# Substitutions in a minibinder against a halobacterial bZIP transcription factor

The target was a bZIP transcription factor from Halobacteria, possibly a single domain of it.

Target sequence: MGFGDTAKKLQKVTGMAEDLYEKMNDLRGQIQSLREELETTSTQVDEMEQDLAEQRALLEALAEQQGLDVDAIVADAHIEDADTVPEAEAIDEGDEETAE

Starting binder: SMADLVREMIARQREVLASLHAIVDRNEELIANEIIPGEEGDELKAFARRLIRASKALIRIAKEKLALMQAQLAHVEEQERRARSGGGRSSSSR

Predicted starting complex, target first:
């Protein structure tokens, strides 16, 4: 193996090592970003849950006081989902709700 | 006016619903597209699945809340319409 061939093989190995190093750093950054995103999202969901539960309970009580049929109103909120695609036959339950 | 207040509440509730859908979509994309190897990747995907499940449950509640708010808006608008038309019941005597 001559000097020119050895130098070419070393350049190839060095380039592969640099590419692998960049990929590893990208992966570490991805993991950290995803972890932070999930933790932030978890906090947002917890806050939304608290607000939704309190506000829904107040709206139910107000609707009952006004003589509105709460059970019918709530059932109507979900009728469109049931009419279009039964859950057992749904392609993706989540996508059906977002595809309105 | 009362109707304007209820409309603002409905608009804000629609923003919450859109945020929940975005959370579901983002986490479904994360599960489908991330190739993080090993146990750490499995744990991140499990976390994302839990958030999807929670967010879908909240979407159901948010839709129910929105339906209640829309029913109240219709009630308020009818009250304002009847007040503007001067009582409605004697409309035959114009």
């Amino acid at each position: 193996m001559g000097f020119g061939d050895t130098a070419k093989k070393l350049q190839k190995v060095t380039g592969m090592a640099e590419d692998l190093y960049e990929k590893m750093n990208d992966l570490r950054g991805q993991i950290q970003s995803l972890r932070e995103e999930l933790e932030t999202t978890s906090t947002q969901v917890d806050e939304m849950e608290q607000d939704l539960a309190e506000q829904r309970a107040l709206l139910e009580a107000l609707a009952e006081q006004q003589g509105l049929d709460v059970d019918a109103i709530v059932a109507d909120a979900h009728i469109e989902d049931a009419d279009t695609v039964p859950e057992a036959e749904a392609i993706d339950e989540g996508d059906e709700e977002t595809a309105e | 006016s009362m109707a304007d207040l209820v409309r603002e509440m409905i608009a804000r509730q629609r923003e919450v619903l859109a945020s929940l859908h975005a959370i579901v979509d983002r986490n479904e994309e994360l599960i489908a597209n991330e190739i993080i190897p090993g146990e750490e990747g499995d744990e991140l995907k499990a976390f994302a699945r839990r958030l999807i499940r929670a967010s879908k449950a909240l979407i159901r509640i948010a839709k129910e809340k929105l339906a209640l708010m829309q029913a109240q808006l219709a009630h308020v608008e009818e009250q304002e319409r009847r007040a503007r038309s001067g009582g409605g019941r004697s409309s035959s005597s114009r």

Every structure and binding effect described here was predicted by computation, not measured.

## Contacts along both binder helices

The first mutant carried V16K and Q72I, and was predicted to bind the target more readily than the starting design. On helix 1, V16 had made no steady contact, whereas K16 lay against target M48 and L52 and formed a salt bridge with target D51. Lysine can do both because its charge sits at the end of a long hydrocarbon chain. On helix 2, I72 kept the glutamine's contact with target L62 and added A63. Elsewhere, binder M9 and H75 gained contacts, while binder E40 and K65 lost polar ones. Neither substitution could be credited alone, and both went into the reference, meaning the best design so far, on which each new mutant was built.

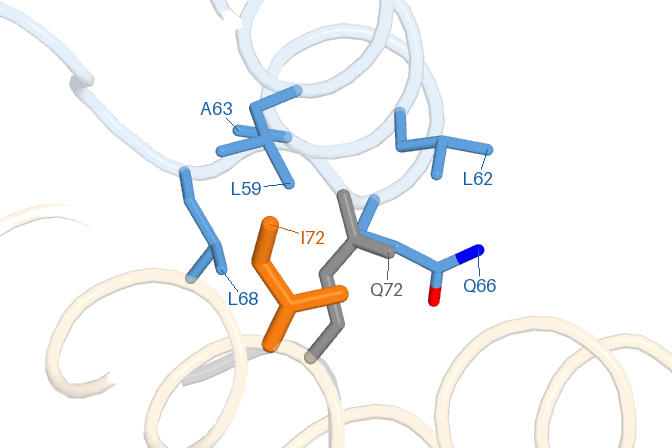
Q72I beside target L59, L62, A63, Q66 and L68, with the old side chain in gray, the new one in orange and target residues in blue. Each close-up shows one of several predicted models, with close polar atoms joined by dashes; the text goes by what most predictions agree on, which may be fewer bonds.

Against the reference, the F47H mutant tied on predicted affinity. The phenylalanine on helix 2 had covered target L38, E39 and S42. Histidine kept the L38 contact and hydrogen-bonded to S42, while binder E40 regained its salt bridge with target R35. Polar contacts may have made up for lost packing, and the reference stayed unchanged.

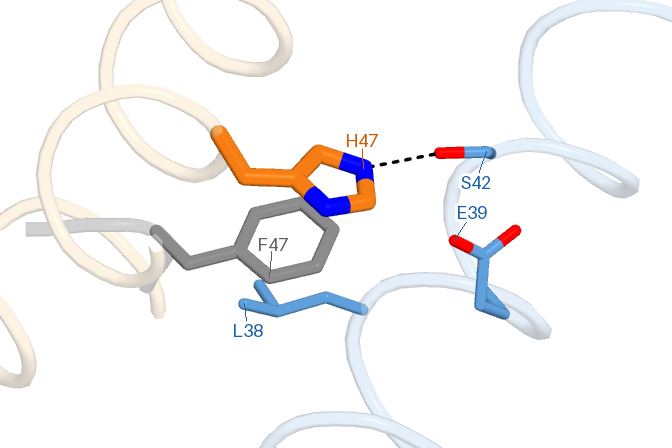
F47H with target L38, E39 and S42.

The affinity of the I23L and R53L mutant was estimated to be far lower than that of the reference. On helix 1, I23 had touched target T41 and V45, but leucine reached only T41, and binder K16 slipped off target L52. Binder position 53 had no steady contact either way. Isoleucine's branching may fit this spot better, although an indirect cost from R53L could not be excluded.

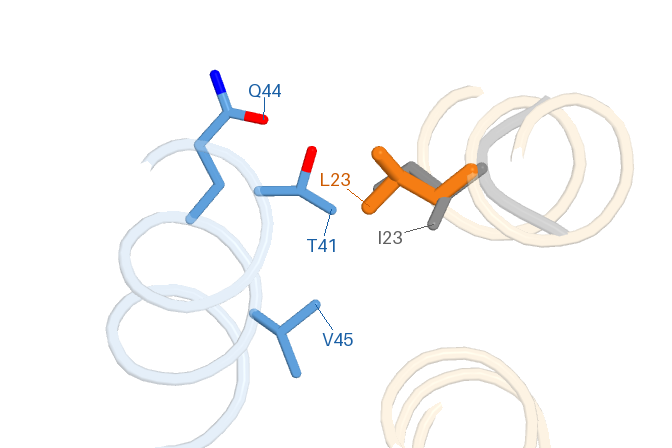
I23L near target T41, Q44 and V45, with the old binder laid onto the new pose.

Given E40L and V76Y, both on helix 2, the binder was expected to bind much less readily. L40 touched target I31 as the glutamate had, and Y76 added a hydrogen bond to target Q66, which valine had only leaned on. The losses lay elsewhere: binder H75 gave up its hydrogen bond to the Q66 backbone, binder L44 left target R35, and binder K16 left target L52. A new hydrogen bond evidently did not guarantee a gain, though the cost could not be assigned to either substitution.

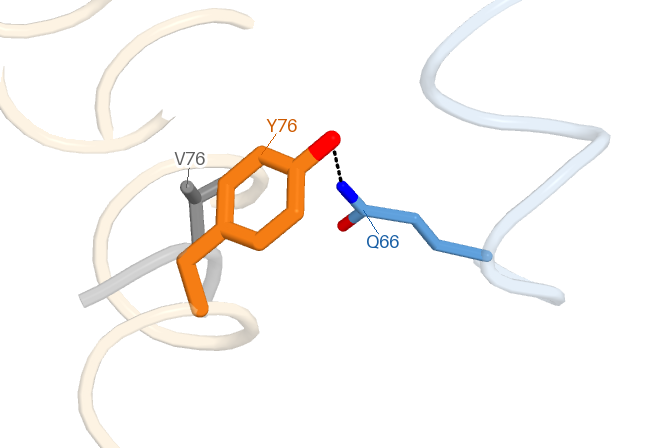
V76Y next to target Q66.

The mutant with V24R on helix 1 and K56H on helix 2 lost to the reference on computed affinity. Neither position contacted the target steadily before or after. Binder K16 again came away from target L52, but the contacts offered no clear explanation.

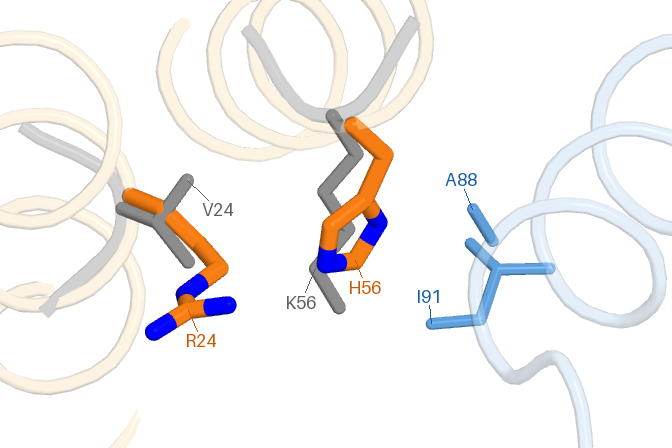
K56H and V24R with target A88 and I91, the old binder superimposed on the new pose.

For K16I with I61E, the estimated affinity was close to the reference's. I16 kept target M48 but lost L52 and the D51 salt bridge. On helix 2, I61 had only grazed target L52, and E61 made no steady contact. This tie suggested that losing the contact between binder K16 and target L52 was not enough to explain the earlier drops. The reference still held only V16K and Q72I.

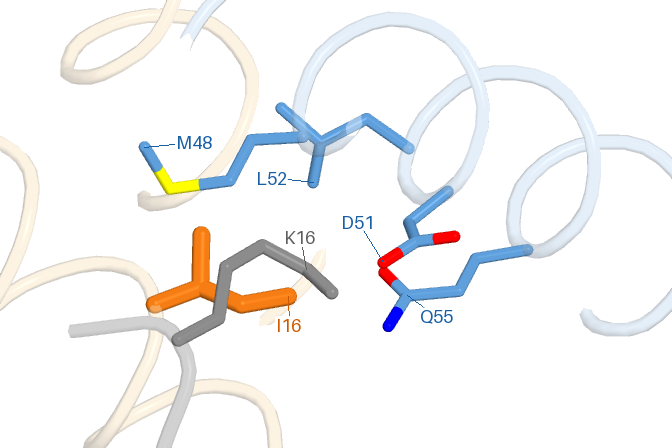
K16I with target M48, D51, L52 and Q55.

## Helix 1 opposite target T41 and V45

With I23E alone, the binder was predicted to bind far less readily. Isoleucine had rested on target T41 and V45, but the mutant could not be placed on the target with confidence, so its contacts were unknown. Burying a carboxylate against the methyl groups of threonine and valine would probably cost hydration with little in return.

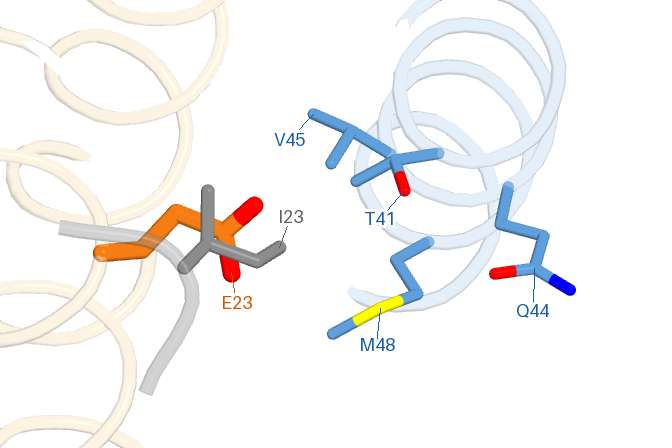
I23E with target T41, Q44, V45 and M48.

Against the reference, I23Y lost heavily on modelled affinity. It too gave no reliable bound arrangement, and the ring may simply have been too bulky for the space isoleucine filled. Together with the glutamate and the less conclusive leucine result, this pointed to a site that selects for shape as well as nonpolar character. Binder I23 stayed.

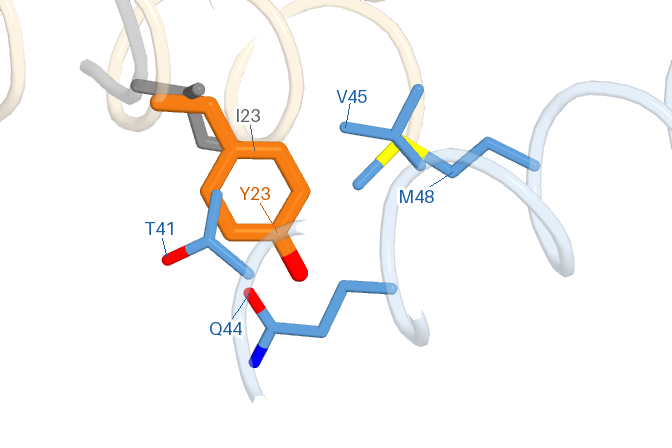
I23Y near target T41, Q44, V45 and M48, with the mutant laid onto the earlier design's pose.

## The long face of helix 2

The E64D mutant's affinity was estimated to be near that of the reference. Glutamate had lain against target H78, and the shorter aspartate hydrogen-bonded to it instead. Either acid seemed to serve, and E64 was retained.

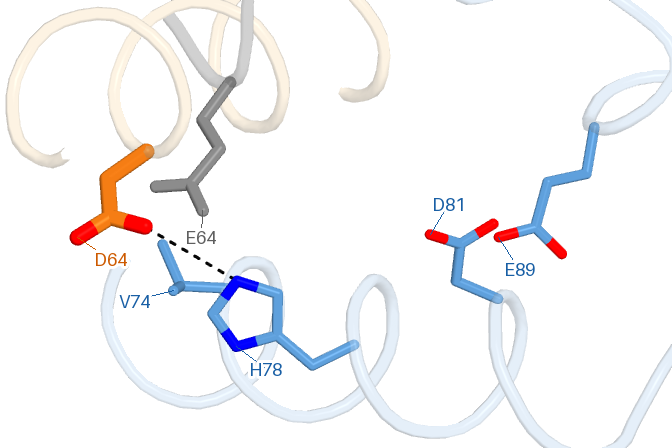
E64D with target V74, H78, D81 and E89.

Carrying F47G and L68F, the binder was expected to bind as before. Glycine gave up nearly all the ring's contacts, just brushing target L38, which binder L44 also left. Meanwhile, binder F68 kept the leucine's contacts with target L59 and I73 and added A63 and V70. A gain at one site may have offset a loss at the other, or both may have mattered little. Neither was carried forward.

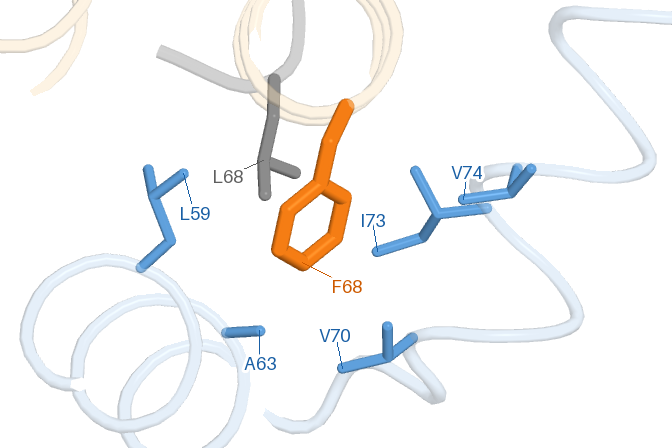
Binder L68F among target L59, A63, V70, I73 and V74.

The F47R and H75S mutant beat the reference on predicted affinity. R47 still lay against target L38 and formed a salt bridge with target E39, which phenylalanine had merely touched, although it also came near the like charge of target R35. S75 hydrogen-bonded to target Q66, whose backbone the histidine had bound, but lost contact with target L68. Binder Q79 gained a hydrogen bond to Q66, and binder E40 paired with target R35 again. Better polar pairing plausibly helped, but the two substitutions' shares could not be separated. Both entered the reference.

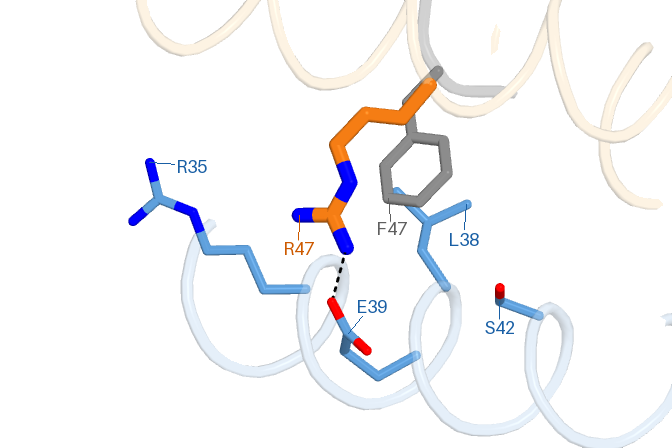
F47R with target R35, L38, E39 and S42.

The affinity computed for I61V was close to that of this new reference. Both side chains touched target L52, so isoleucine's extra carbon apparently added little. The reference kept I61.

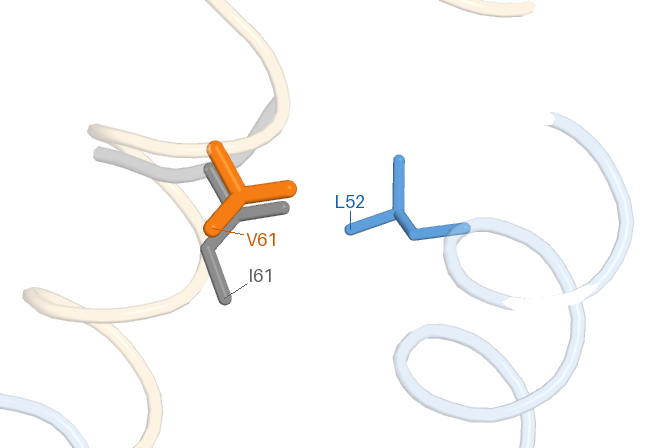
I61V beside target L52.

With K65N, the binder was predicted to bind the target more readily. Lysine had stretched across target L52, Q55 and L59 without a hydrogen bond. Asparagine hydrogen-bonded to target Q55, R56 and the backbone of L52, while nestling against R56 and L59. Its short amide can both donate and accept hydrogen bonds, and removing a positive charge beside target R56 may also have helped. Binder E64 gained a salt bridge with that arginine, and packing elsewhere showed both gains and losses. As a lone substitution, K65N could take the credit, and it joined the reference.

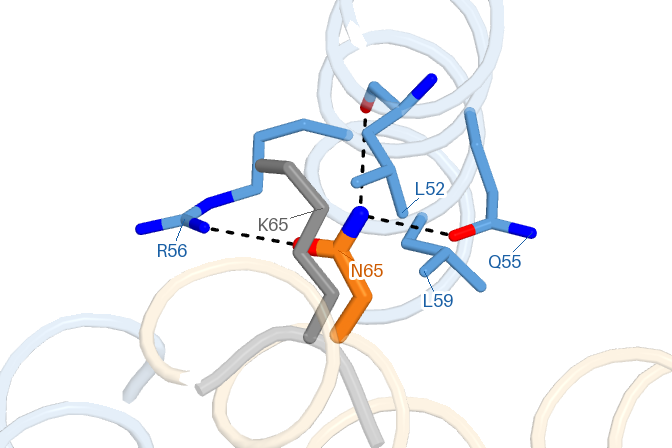
K65N with target L52, Q55, R56 and L59.

## Around target M48 and L52

K16V, which restored the starting residue, tied with the reference on modelled affinity. In this background the lysine touched only target L52, with no salt bridge to D51, and valine just skimmed target M48 and L52. K16 remained in the reference, but appeared to contribute little by this stage.

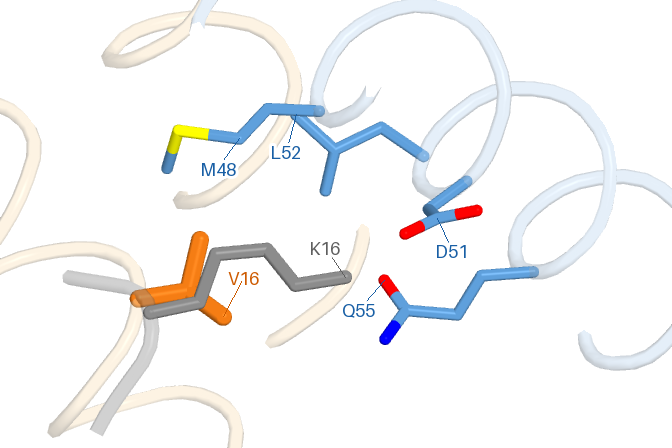
K16V with target M48, D51, L52 and Q55.

The L58G and G87R mutant's estimated affinity was about the same as the reference's. On helix 2, L58 had spanned target V45, M48, E49 and L52, whereas glycine scarcely reached L52, and binder L51 lost target L38. Binder loop position 87 had no steady contact in either form. The contacts did not explain why so much packing could go without a penalty, and the pair was not adopted.

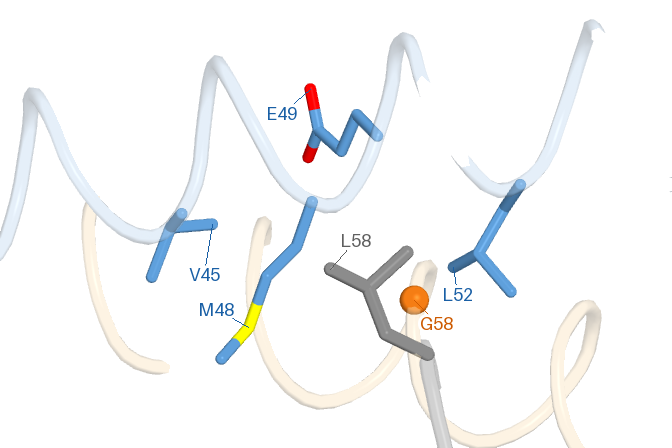
Binder L58G with target V45, M48, E49 and L52.

## The outer parts of the interface

After E40D, the binder was expected to bind as readily as before. Near the start of helix 2, aspartate preserved the salt bridge with target R35 and touched target I31, while binder L30 lost target L34. Either length of acid apparently reached the arginine, and E40 stayed.

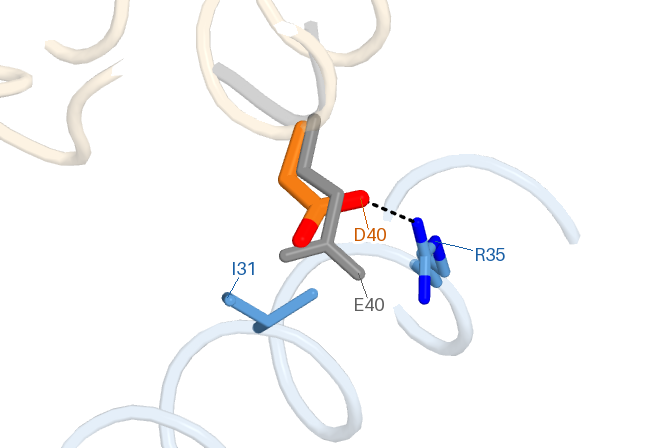
E40D with target I31 and R35.

Against the reference, the L68I mutant drew level on predicted affinity. Both isomers contacted target L59, V70 and V74, with isoleucine exchanging target I73 for R56. This largely nonpolar patch seemed forgiving of shape, consistent with the earlier mutant containing L68F. The binder kept its leucine.

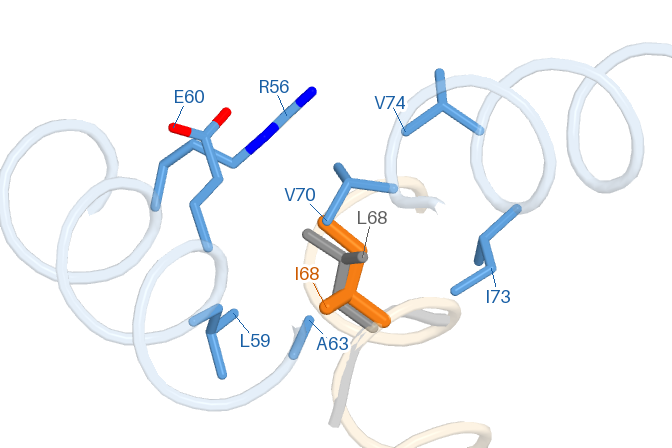
Binder L68I among target R56, L59, E60, A63, V70, I73 and V74.

With K16G and I72E together, affinity was estimated to be close to that of the reference. G16 lost target L52 and only brushed M48. I72 had sat against target L59, L62 and A63, whereas E72 made glancing contacts with target L62, A63, Q66 and L68. The reference was unchanged, but neither side chain from the first mutant looked essential in this background.

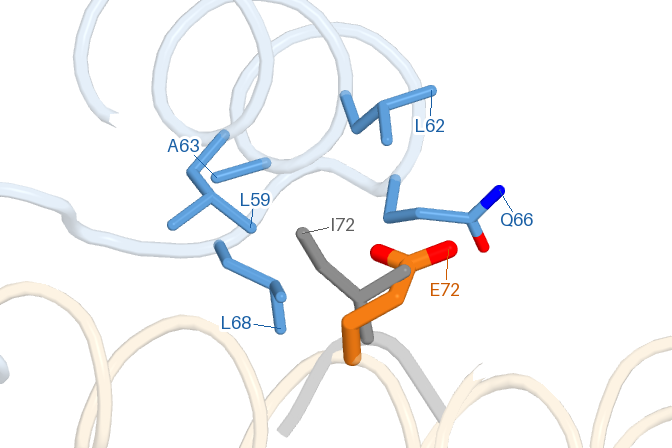
I72E with target L59, L62, A63, Q66 and L68.

## The interface as a whole

The best design combined V16K, F47R, K65N, Q72I and H75S. Its predicted binding was far better than the starting design's, and its interface was modelled with confidence.

Final binder: SMADLVREMIARQREKLASLHAIVDRNEELIANEIIPGEEGDELKARARRLIRASKALIRIAKENLALMQAILASVEEQERRARSGGGRSSSSR

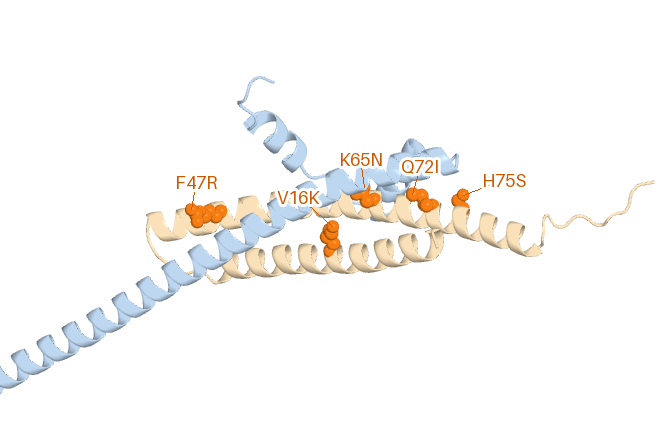
The whole final complex, with the target in pale blue, the binder in pale orange and side chains that differ from the start as orange spheres.

The predictions most clearly favored isoleucine at binder position 23, against target T41 and V45, and asparagine at binder position 65, hydrogen-bonding around target Q55 and R56. These sat along a nonpolar stripe that included binder L20, L44, L51, L68 and I72, of which the first three were never varied. Acids at binder positions 40 and 64 suited target R35 and the R56 and H78 region, respectively. Binder R47, near target L38 and E39, was favored as a pair with S75, near target Q66.

Binder positions 16, 58, 61, 68 and 72 tolerated the substitutions tried, often within pairs, so extensive contact alone did not make a residue essential. The predictions argued most strongly against an acid or a bulky ring at position 23, and against the pairs I23L with R53L and E40L with V76Y. They also disfavored V24R with K56H, a reason not to assume that positions outside the interface are free to change.